The target was the bacterial UPF0102 protein Ssed_4252.

Target sequence: MMDNNEPISAEHGQAGENLAMNYLLEQGLTFIERNVRFKFGEIDLVMKNGKEWIFVEVKYRSKSQYGGAINALSSGQIKRLRRAAEHYMQLNNIDAICRFDLIAVDAGQIQWLPNAF

Starting minibinder sequence: MISAKEFIGKVRKLFNEYSAKAREVVEKYPPEEAEKRLKEIEREFNEKLEEIAKQANPEWADQYTKDQKDNMEMLLRQLLRLKRKQ

The two are predicted to dock like this:
């Protein structure tokens, strides 16, 4: 007997992050780590494609089109994510190519922007 | 003016094209020659990126454009550094 359907609002963040991760796995990326937090910034998802390391920001949008998604990230947020990724790579002795991707989750739908920032 | 979606698509295509060119350069040439060719790749990428950006609304395109220039610079620096370690 199935009773509990999709959560409505409070779990959209976790459900959206799970959707983003599963989507990227289906695209052939390898999952490494999630919710990496430092005092100066954080990384939502750490993925790999071959030898390339991919740091992913997951954003939840309910209203905006692509133009709104681009404007959703301030230059400050971008700088903090880049700094967090640099520190992550230093801590784990990673000397490899990296990039930054954006996943926008809107009503369960995924928009994947490789090299978004 | 082109839409945000169209702008992003054009920029992604450009970035992938120049990323492929850069990877070929570090594969084919020794480090000193590779560095020269990577600088030219960056210049050409930035020029073509600006041409696309002129077609878009600067209020949101300017930051994305700057980010893509930074992404290309970072990629090229990483490629050259790894090349020199060999």
């Amino acid at each position: 007997m199935m009773d509990n359907n999709e959560p409505i609002s409070a779990e959209h963040g976790q459900a959206g992050e799970n959707l983003a991760m599963n989507y990227l796995l289906e695209q052939g990326l390898t999952f490494i780590e999630r919710n990496v937090r430092f005092k100066f910034g954080e990384i939502d998802l750490v993925m790999k494609n071959g030898k390339e390391w991919i740091f992913v920001e997951v954003k939840y949008r309910s209203k905006s089109q692509y133009g709104g998604a681009i404007n959703a990230l301030s230059s400050g947020q971008i700088k903090r994510l880049r700094r967090a990724a640099e520190h992550y790579m230093q801590l784990n002795n990673i000397d490899a190519i990296c990039r930054f991707d954006l996943i926008a989750v809107d009503a369960g739908q995924i928009q994947w922007l490789p090299n978004a920032f | 003016m082109i839409s945000a979606k169209e702008f992003i698509g054009k920029v992604r295509k450009l970035f992938n094209e120049y990323s492929a060119k850069a990877r070929e350069v570090v594969e084919k040439y020794p480090p000193e020659e590779a560095e020269k060719r990577l600088k030219e790749i960056e210049r050409e990428f930035n020029e073509k990126l600006e041409e696309i950006a002129k077609q878009a609304n600067p209020e949101w395109a300017d930051q994305y454009t700057k980010d893509q220039k930074d992404n290309m610079e970072m990629l090229l620096r990483q490629l050259l550094r790894l090349k020199r370690k060999q």

Every structure and binding outcome described here was predicted by computation rather than measured.

## Candidate 1

Binder Lys5, which lay against target Tyr66 from the first helix, was changed to Thr, and Lys85, salt-bridged to target Asp95 from the third, to Glu. The predicted effect was unfavorable for binding, so the starting sequence remained the working design. No reliable complex emerged, possibly because Glu85 repelled the aspartate that lysine had attracted.

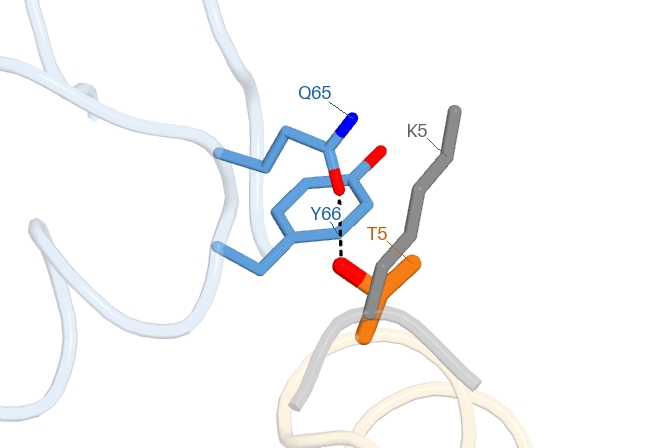
Lys5 to Thr beside target Gln65 and Tyr66, with the old side chain gray, the new one orange and target residues blue. The close-ups each come from a single predicted structure, whose polar contacts are dashed; only those that persist from model to model count as bonds in the text.

## Candidate 2

Gln68 to Leu and Met74 to Asp altered the binder's third helix. The glutamine had hydrogen-bonded to the target backbone at Asn115 and Ala116, and the methionine had rested against target Cys98 and Phe100. Modelled with the target, this variant seemed a weaker binder. Its placement was uncertain, plausibly because leucine's side chain cannot hydrogen-bond and aspartate is costly to bury.

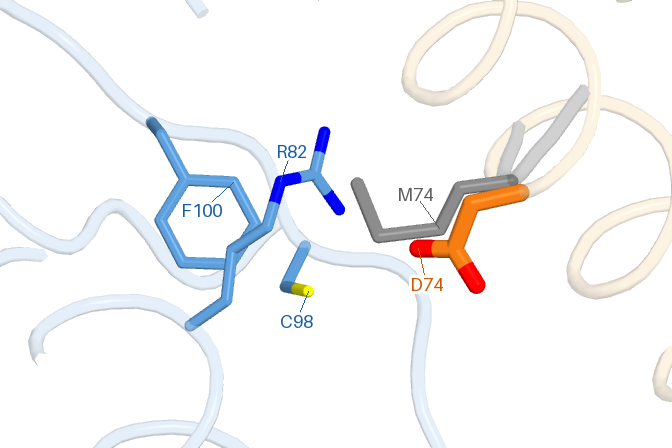
Met74 to Asp near target Arg82, Cys98 and Phe100.

## Candidate 3

Binder Lys5, next to target Tyr66, became Glu, and third-helix Leu79, next to target Ile97, became Trp. The takeaway from the prediction was that binding deteriorated. No dependable arrangement was found; tryptophan may have been too bulky, although the charge reversal could also have contributed.

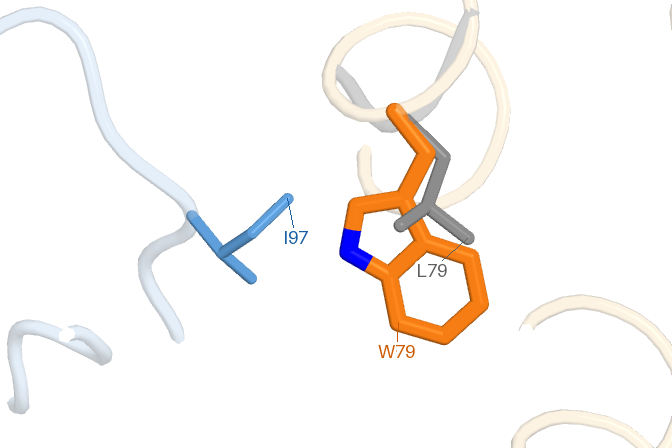
Leu79 to Trp beside target Ile97, superposed on the earlier design's pose.

## Candidate 4

Lys5 to Met replaced the same neighbor of target Tyr66, and Glu59 to Thr replaced a binder loop residue that grazed target Asn71. The computation suggested that the pair might render the binder less potent than the working design. The complex was poorly defined, and the modest original contacts offered no clear explanation.

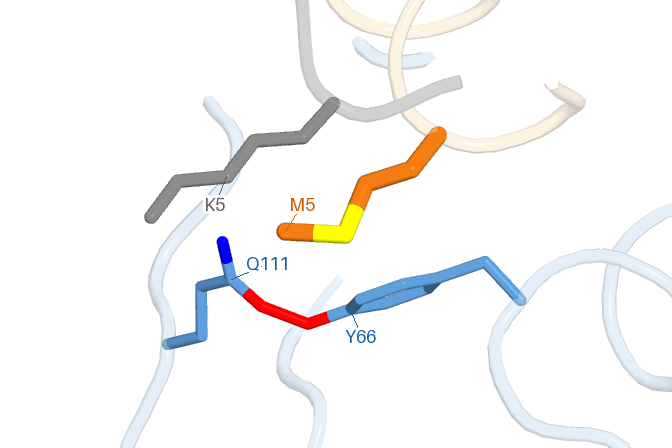
Lys5 to Met near target Tyr66 and Gln111.

## Candidate 5

First-helix Arg23, salt-bridged to target Glu52, became Tyr, while third-helix Leu82, nestled against target Asp95, Ala96 and Ile97, became Val. According to the structural model, these changes decreased binding. New contacts could not be assigned, but losing a charge pair or shortening the nonpolar side chain might have been responsible.

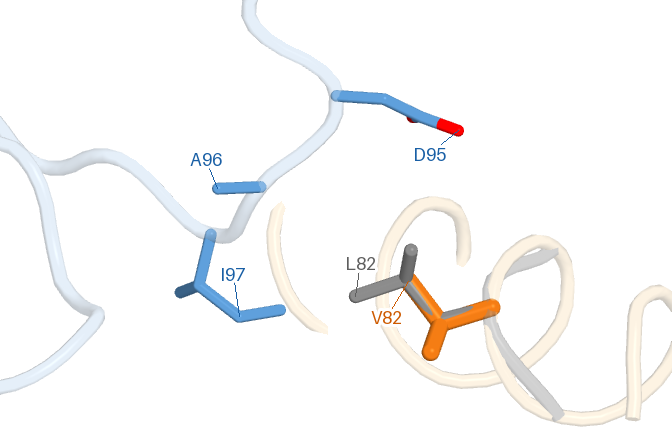
Leu82 to Val with target Asp95, Ala96 and Ile97, overlaid on the earlier design's pose.

## Candidate 6

Gln63 to Val and Asn71 to Gln both fell in the binder's third helix. Gln63 had brushed target Ser75 and Ile78. Binder Asn71 had hydrogen-bonded to target Arg82 and the backbone of Asn115 and Phe117, also resting against that phenylalanine. The computed effect on binding was unfavorable. No binding mode was clear, perhaps because the longer Gln71 fitted poorly among those neighbors.

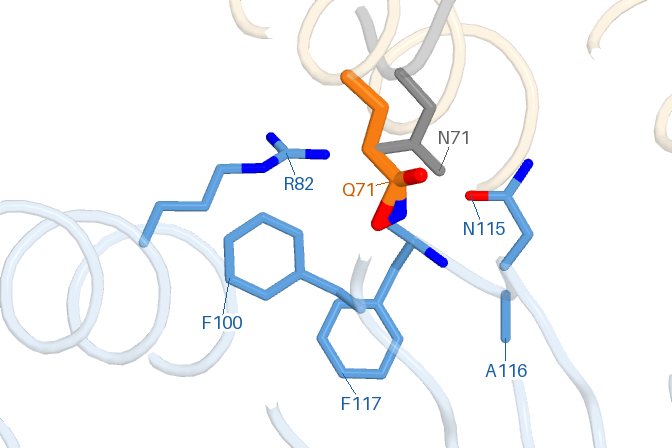
Asn71 to Gln among target Arg82, Phe100, Asn115, Ala116 and Phe117.

## Candidate 7

Binder Arg12 became Ile, and Gln78 became Glu. The first-helix arginine had touched target Pro114; the third-helix glutamine had touched target Ile97 and hydrogen-bonded to the Cys98 backbone. In the modelled complex, the variant appeared to bind more weakly. Its position was unresolved, possibly because glutamate lacks the hydrogen-bond donor of an amide.

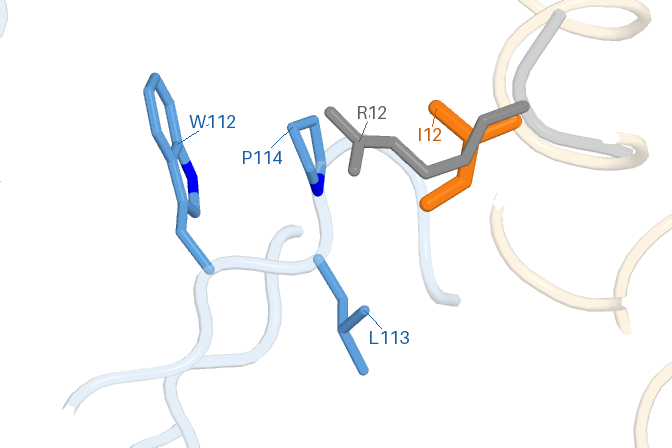
Arg12 to Ile beside target Trp112, Leu113 and Pro114.

## Candidate 8

Gln68 to His and Asn71 to His replaced the binder amides that bonded to the backbone of target Asn115 through Phe117. The upshot was a deterioration in predicted binding. No trustworthy interface formed, and rigid imidazole rings may have been hard to accommodate so near the target's main chain.

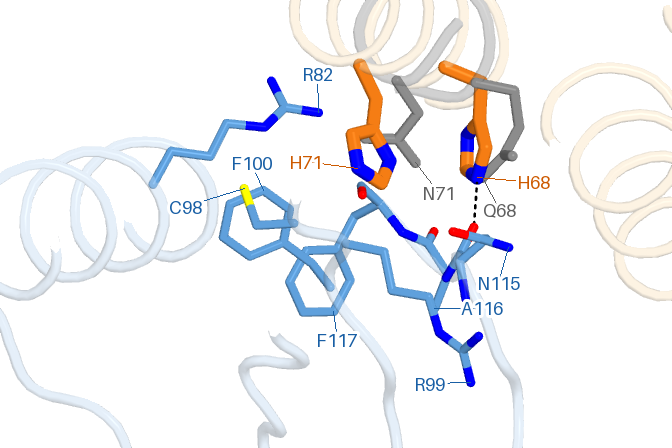
Gln68 to His and Asn71 to His near target Arg82, Phe100 and Asn115 through Phe117.

## Candidate 9

Binder Arg12, adjoining target Pro114, became Phe, and third-helix Asp70, in marginal contact with target Arg82, became Glu. These changes were expected to leave the binder less potent than the working design. It could not be placed with confidence. An aromatic ring may have suited position 12 poorly, but the contacts did not establish a cause.

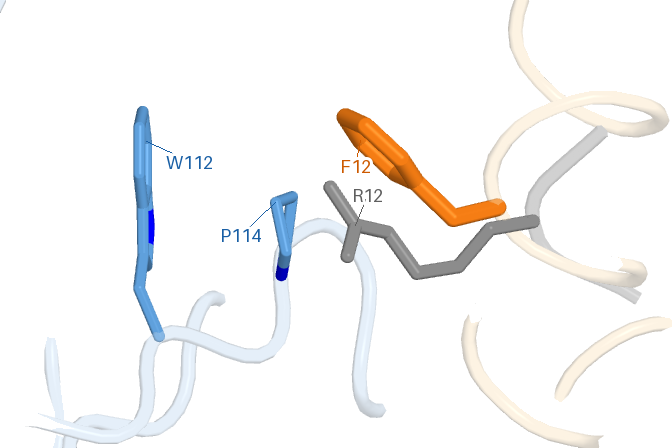
Arg12 to Phe near target Trp112 and Pro114.

## Candidate 10

Asp67 to Asn and Asn71 to Val altered two third-helix residues lying against target Phe117. Binder Asn71 also supplied hydrogen bonds to target Arg82 and the terminal backbone. According to the model, the pair greatly increased binding, and this candidate became the working design.

Val71 sat against target Asn115 and Phe117 without those hydrogen bonds, while Asn67 only skimmed target Ile78 and Ala116. Binder Tyr64, Met74 and Leu75 lost their packing against target Ala116, Cys98 and Ile97, respectively. A compact nonpolar side chain may have suited the phenylalanine better than Asn, Gln or His, which must shed water on burial. Removing Asp67's charge near the target's C terminus could also have helped, and neither change was tested alone.

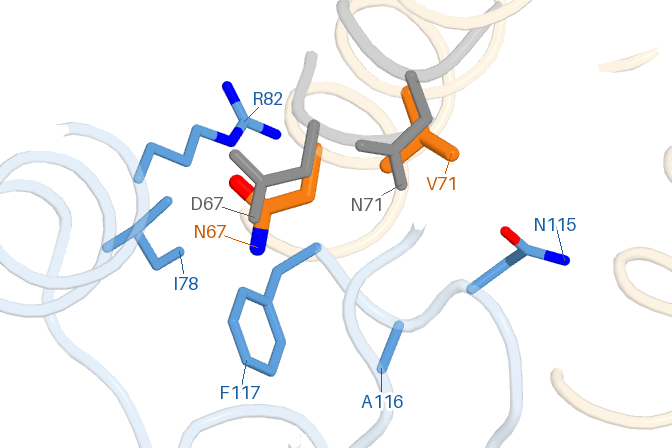
Asp67 to Asn and Asn71 to Val with target Ile78, Arg82 and Asn115 through Phe117.

## Candidate 11

First-helix Phe15, which leaned on target Asn115, became Met, and third-helix Leu75, now scarcely reaching target Ile97, became Thr. The predicted effect was strongly unfavorable for binding. No credible complex resulted; methionine may have lacked the ring's flat surface, or threonine may have weakened the helix.

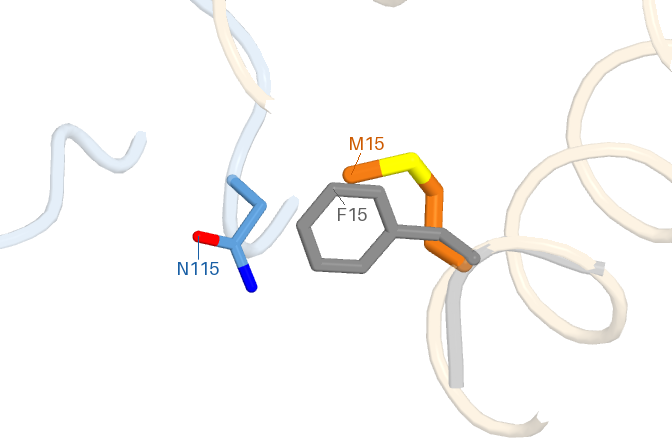
Phe15 to Met beside target Asn115, superposed on the earlier design's pose.

## Candidate 12

Phe7 to Leu altered a first-helix contact with target Ile70, and Leu82 to Arg altered the binder's contact with target Asp95 through Ile97. Modelled with the target, this variant seemed a far weaker binder. Its orientation was uncertain. Any attraction between arginine and the aspartate was presumably outweighed by poorer nonpolar packing at one or both sites.

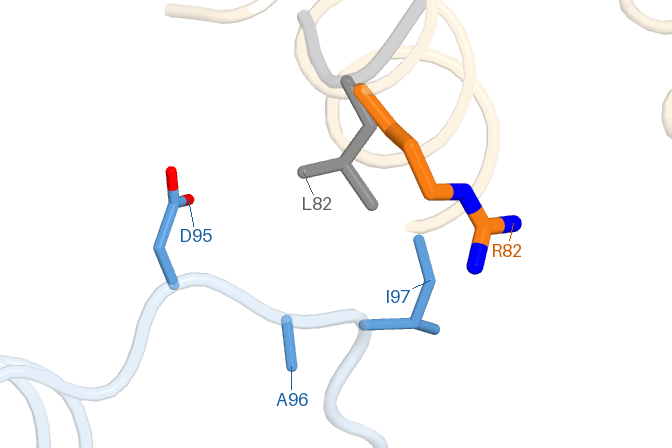
Leu82 to Arg with target Asp95, Ala96 and Ile97, overlaid on the earlier design's pose.

## Candidate 13

First-helix Ala4, against target Tyr66, became Val, and binder Gln78, against target Ile97 and bonded to the Cys98 backbone, became Phe. The conclusion from the computation was that binding deteriorated sharply. The new contacts were indeterminate, but phenylalanine's inability to retain the hydrogen bond was a plausible cause.

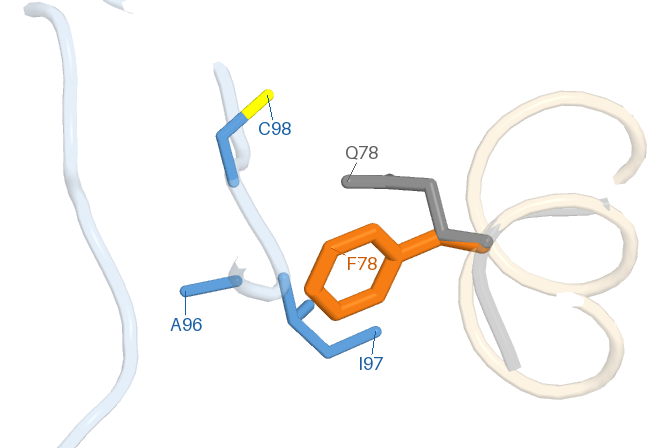
Gln78 to Phe near target Ala96, Ile97 and Cys98, laid onto the earlier design's pose.

## Candidate 14

Gln78 to Trp replaced the binder's link to target Cys98, and Lys85 to Glu replaced a residue that touched and salt-bridged target Asp95. Predictions indicated that the pair might make the binder far less potent than the working design. No reliable fit emerged, consistent with a lost backbone bond, charge repulsion, or both.

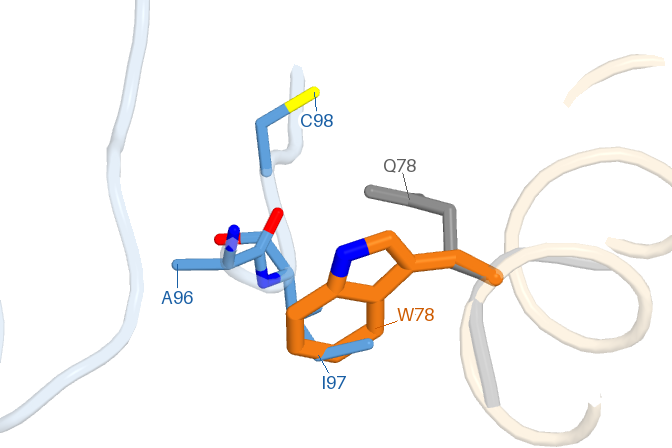
Gln78 to Trp near target Ala96, Ile97 and Cys98, superposed on the earlier design's pose.

## Candidate 15

Arg12 to Gln and Phe15 to Tyr altered first-helix residues resting on target Pro114 and Asn115, respectively. According to the structural model, binding increased, and both changes entered the working design. Tyr15 kept the contact with target Asn115, whereas Gln12 only brushed target Trp112, Leu113 and Pro114. Retaining a ring at 15 and a polar residue at 12 may have suited this surface, but no new hydrogen bond explained the gain, and neither change could be credited alone.

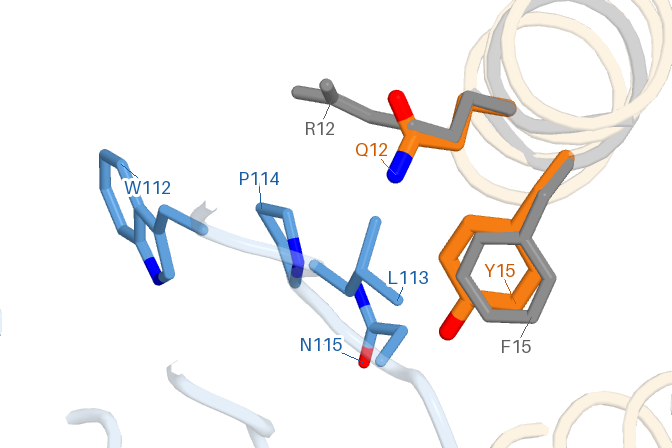
Arg12 to Gln and Phe15 to Tyr along target Trp112 through Asn115.

## Candidate 16

Second-helix Lys54, which had no persistent target contact, became Ala, and binder loop residue Trp60 became Tyr. The tryptophan had covered target Gly67 and Ile70, with its backbone hydrogen-bonded to target Asn71. The predicted effect was roughly neutral for binding, and neither change was kept. Ala54 made no lasting contact, Tyr60 retained only target Ile70, and binder Ile8 lost its packing against target Leu113. The smaller ring may have preserved the contact that mattered most.

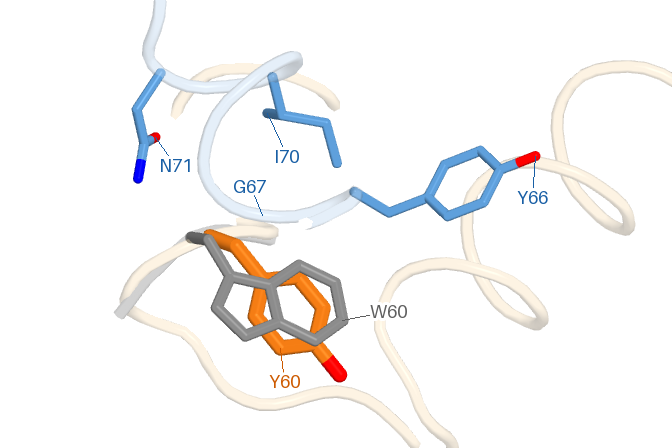
Trp60 to Tyr among target Tyr66, Gly67, Ile70 and Asn71.

## Candidate 17

Trp60 to Tyr, at the same loop contact, was next combined with Lys21 to Arg, at a first-helix site that did not steadily engage the target. The modelled variant seemed about as good a binder, and the working design stood. Arg21 remained unengaged, Tyr60 again met target Ile70, and the backbone of binder Glu59 gained a hydrogen bond to target Asn71, possibly replacing that of Trp60.

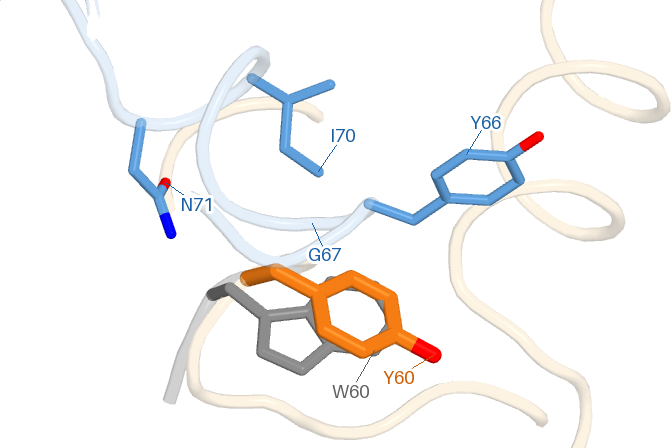
Trp60 to Tyr beside target Tyr66, Gly67, Ile70 and Asn71.

## Candidate 18

Binder Ala4, by now only grazing target Gly67, became Met, and Gln78, still engaging target Ile97 and Cys98, became Glu. The takeaway was that predicted binding deteriorated severely. The complex was unresolved. Methionine may have crowded its site, but every candidate replacing Gln78 had lost ground, which suggested a need for its amide.

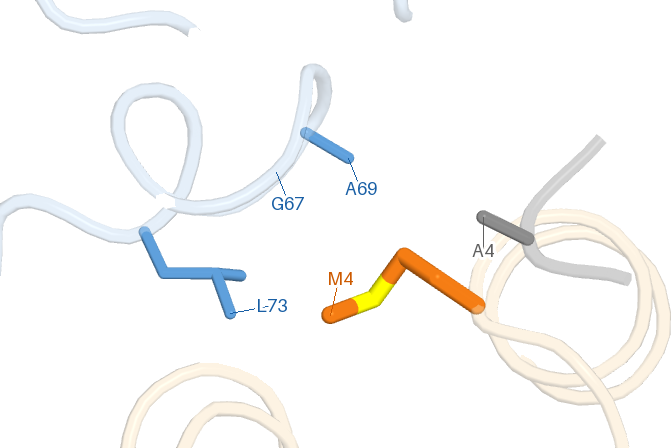
Ala4 to Met near target Gly67, Ala69 and Leu73.

## Candidate 19

Glu32 to Asp and Lys54 to Ala altered second-helix residues without regular target contacts. The pair was predicted to leave the binder about as potent as the working design and was not adopted. Neither new residue consistently reached the target, which probably explained the indifference.

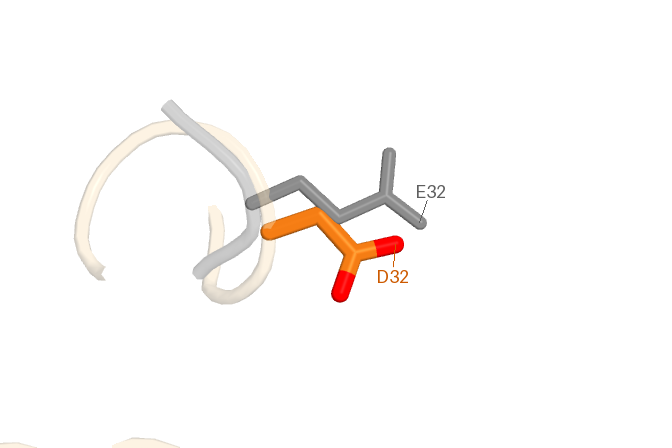
Glu32 to Asp, with no target residue close enough to draw.

## The resulting design

The best design came from candidate 15. It carried Arg12 to Gln, Phe15 to Tyr, Asp67 to Asn and Asn71 to Val, and was predicted to bind far better than the start, through a confidently modelled interface.

Final sequence: MISAKEFIGKVQKLYNEYSAKAREVVEKYPPEEAEKRLKEIEREFNEKLEEIAKQANPEWADQYTKNQKDVMEMLLRQLLRLKRKQ

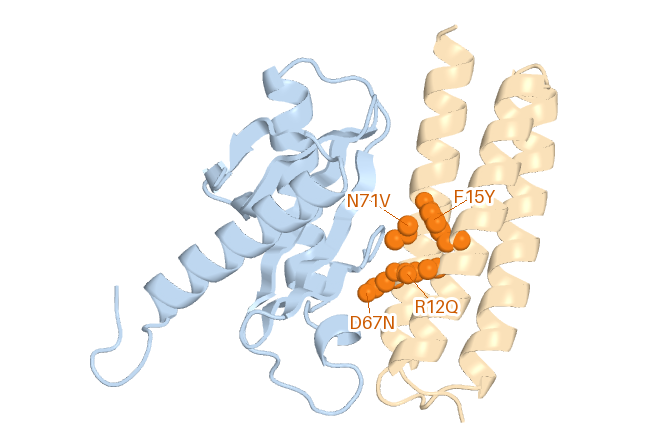
The final complex, with the target pale blue, the binder pale orange and side chains differing from the start as orange spheres.

The predictions favored a third helix combining nonpolar packing with selected polar anchors. Compact Val71, introduced with neutral Asn67, met target Asn115 and Phe117; Met74 met target Phe100; and Leu79 and Leu82 covered target Ile97. The amides of binder Gln68 and Gln78 bonded to the target backbone at Asn115 and Cys98, while positively charged Arg81 and Lys85 paired with target Asp95. Elsewhere, binder Phe7, Ile8, Trp60 and Tyr64 clustered around target Ile70, with tyrosine tolerated at 60, and aromatic Tyr15, introduced with Gln12, lay against target Asn115.

The predictions disfavored replacing Gln68 or Gln78, acidic residues at binder positions 74 and 85, larger polar residues at 71, tryptophan at 79, valine or arginine at 82, and removing the rings at 7 and 15. Because every change came in a pair, each of these preferences remained an inference.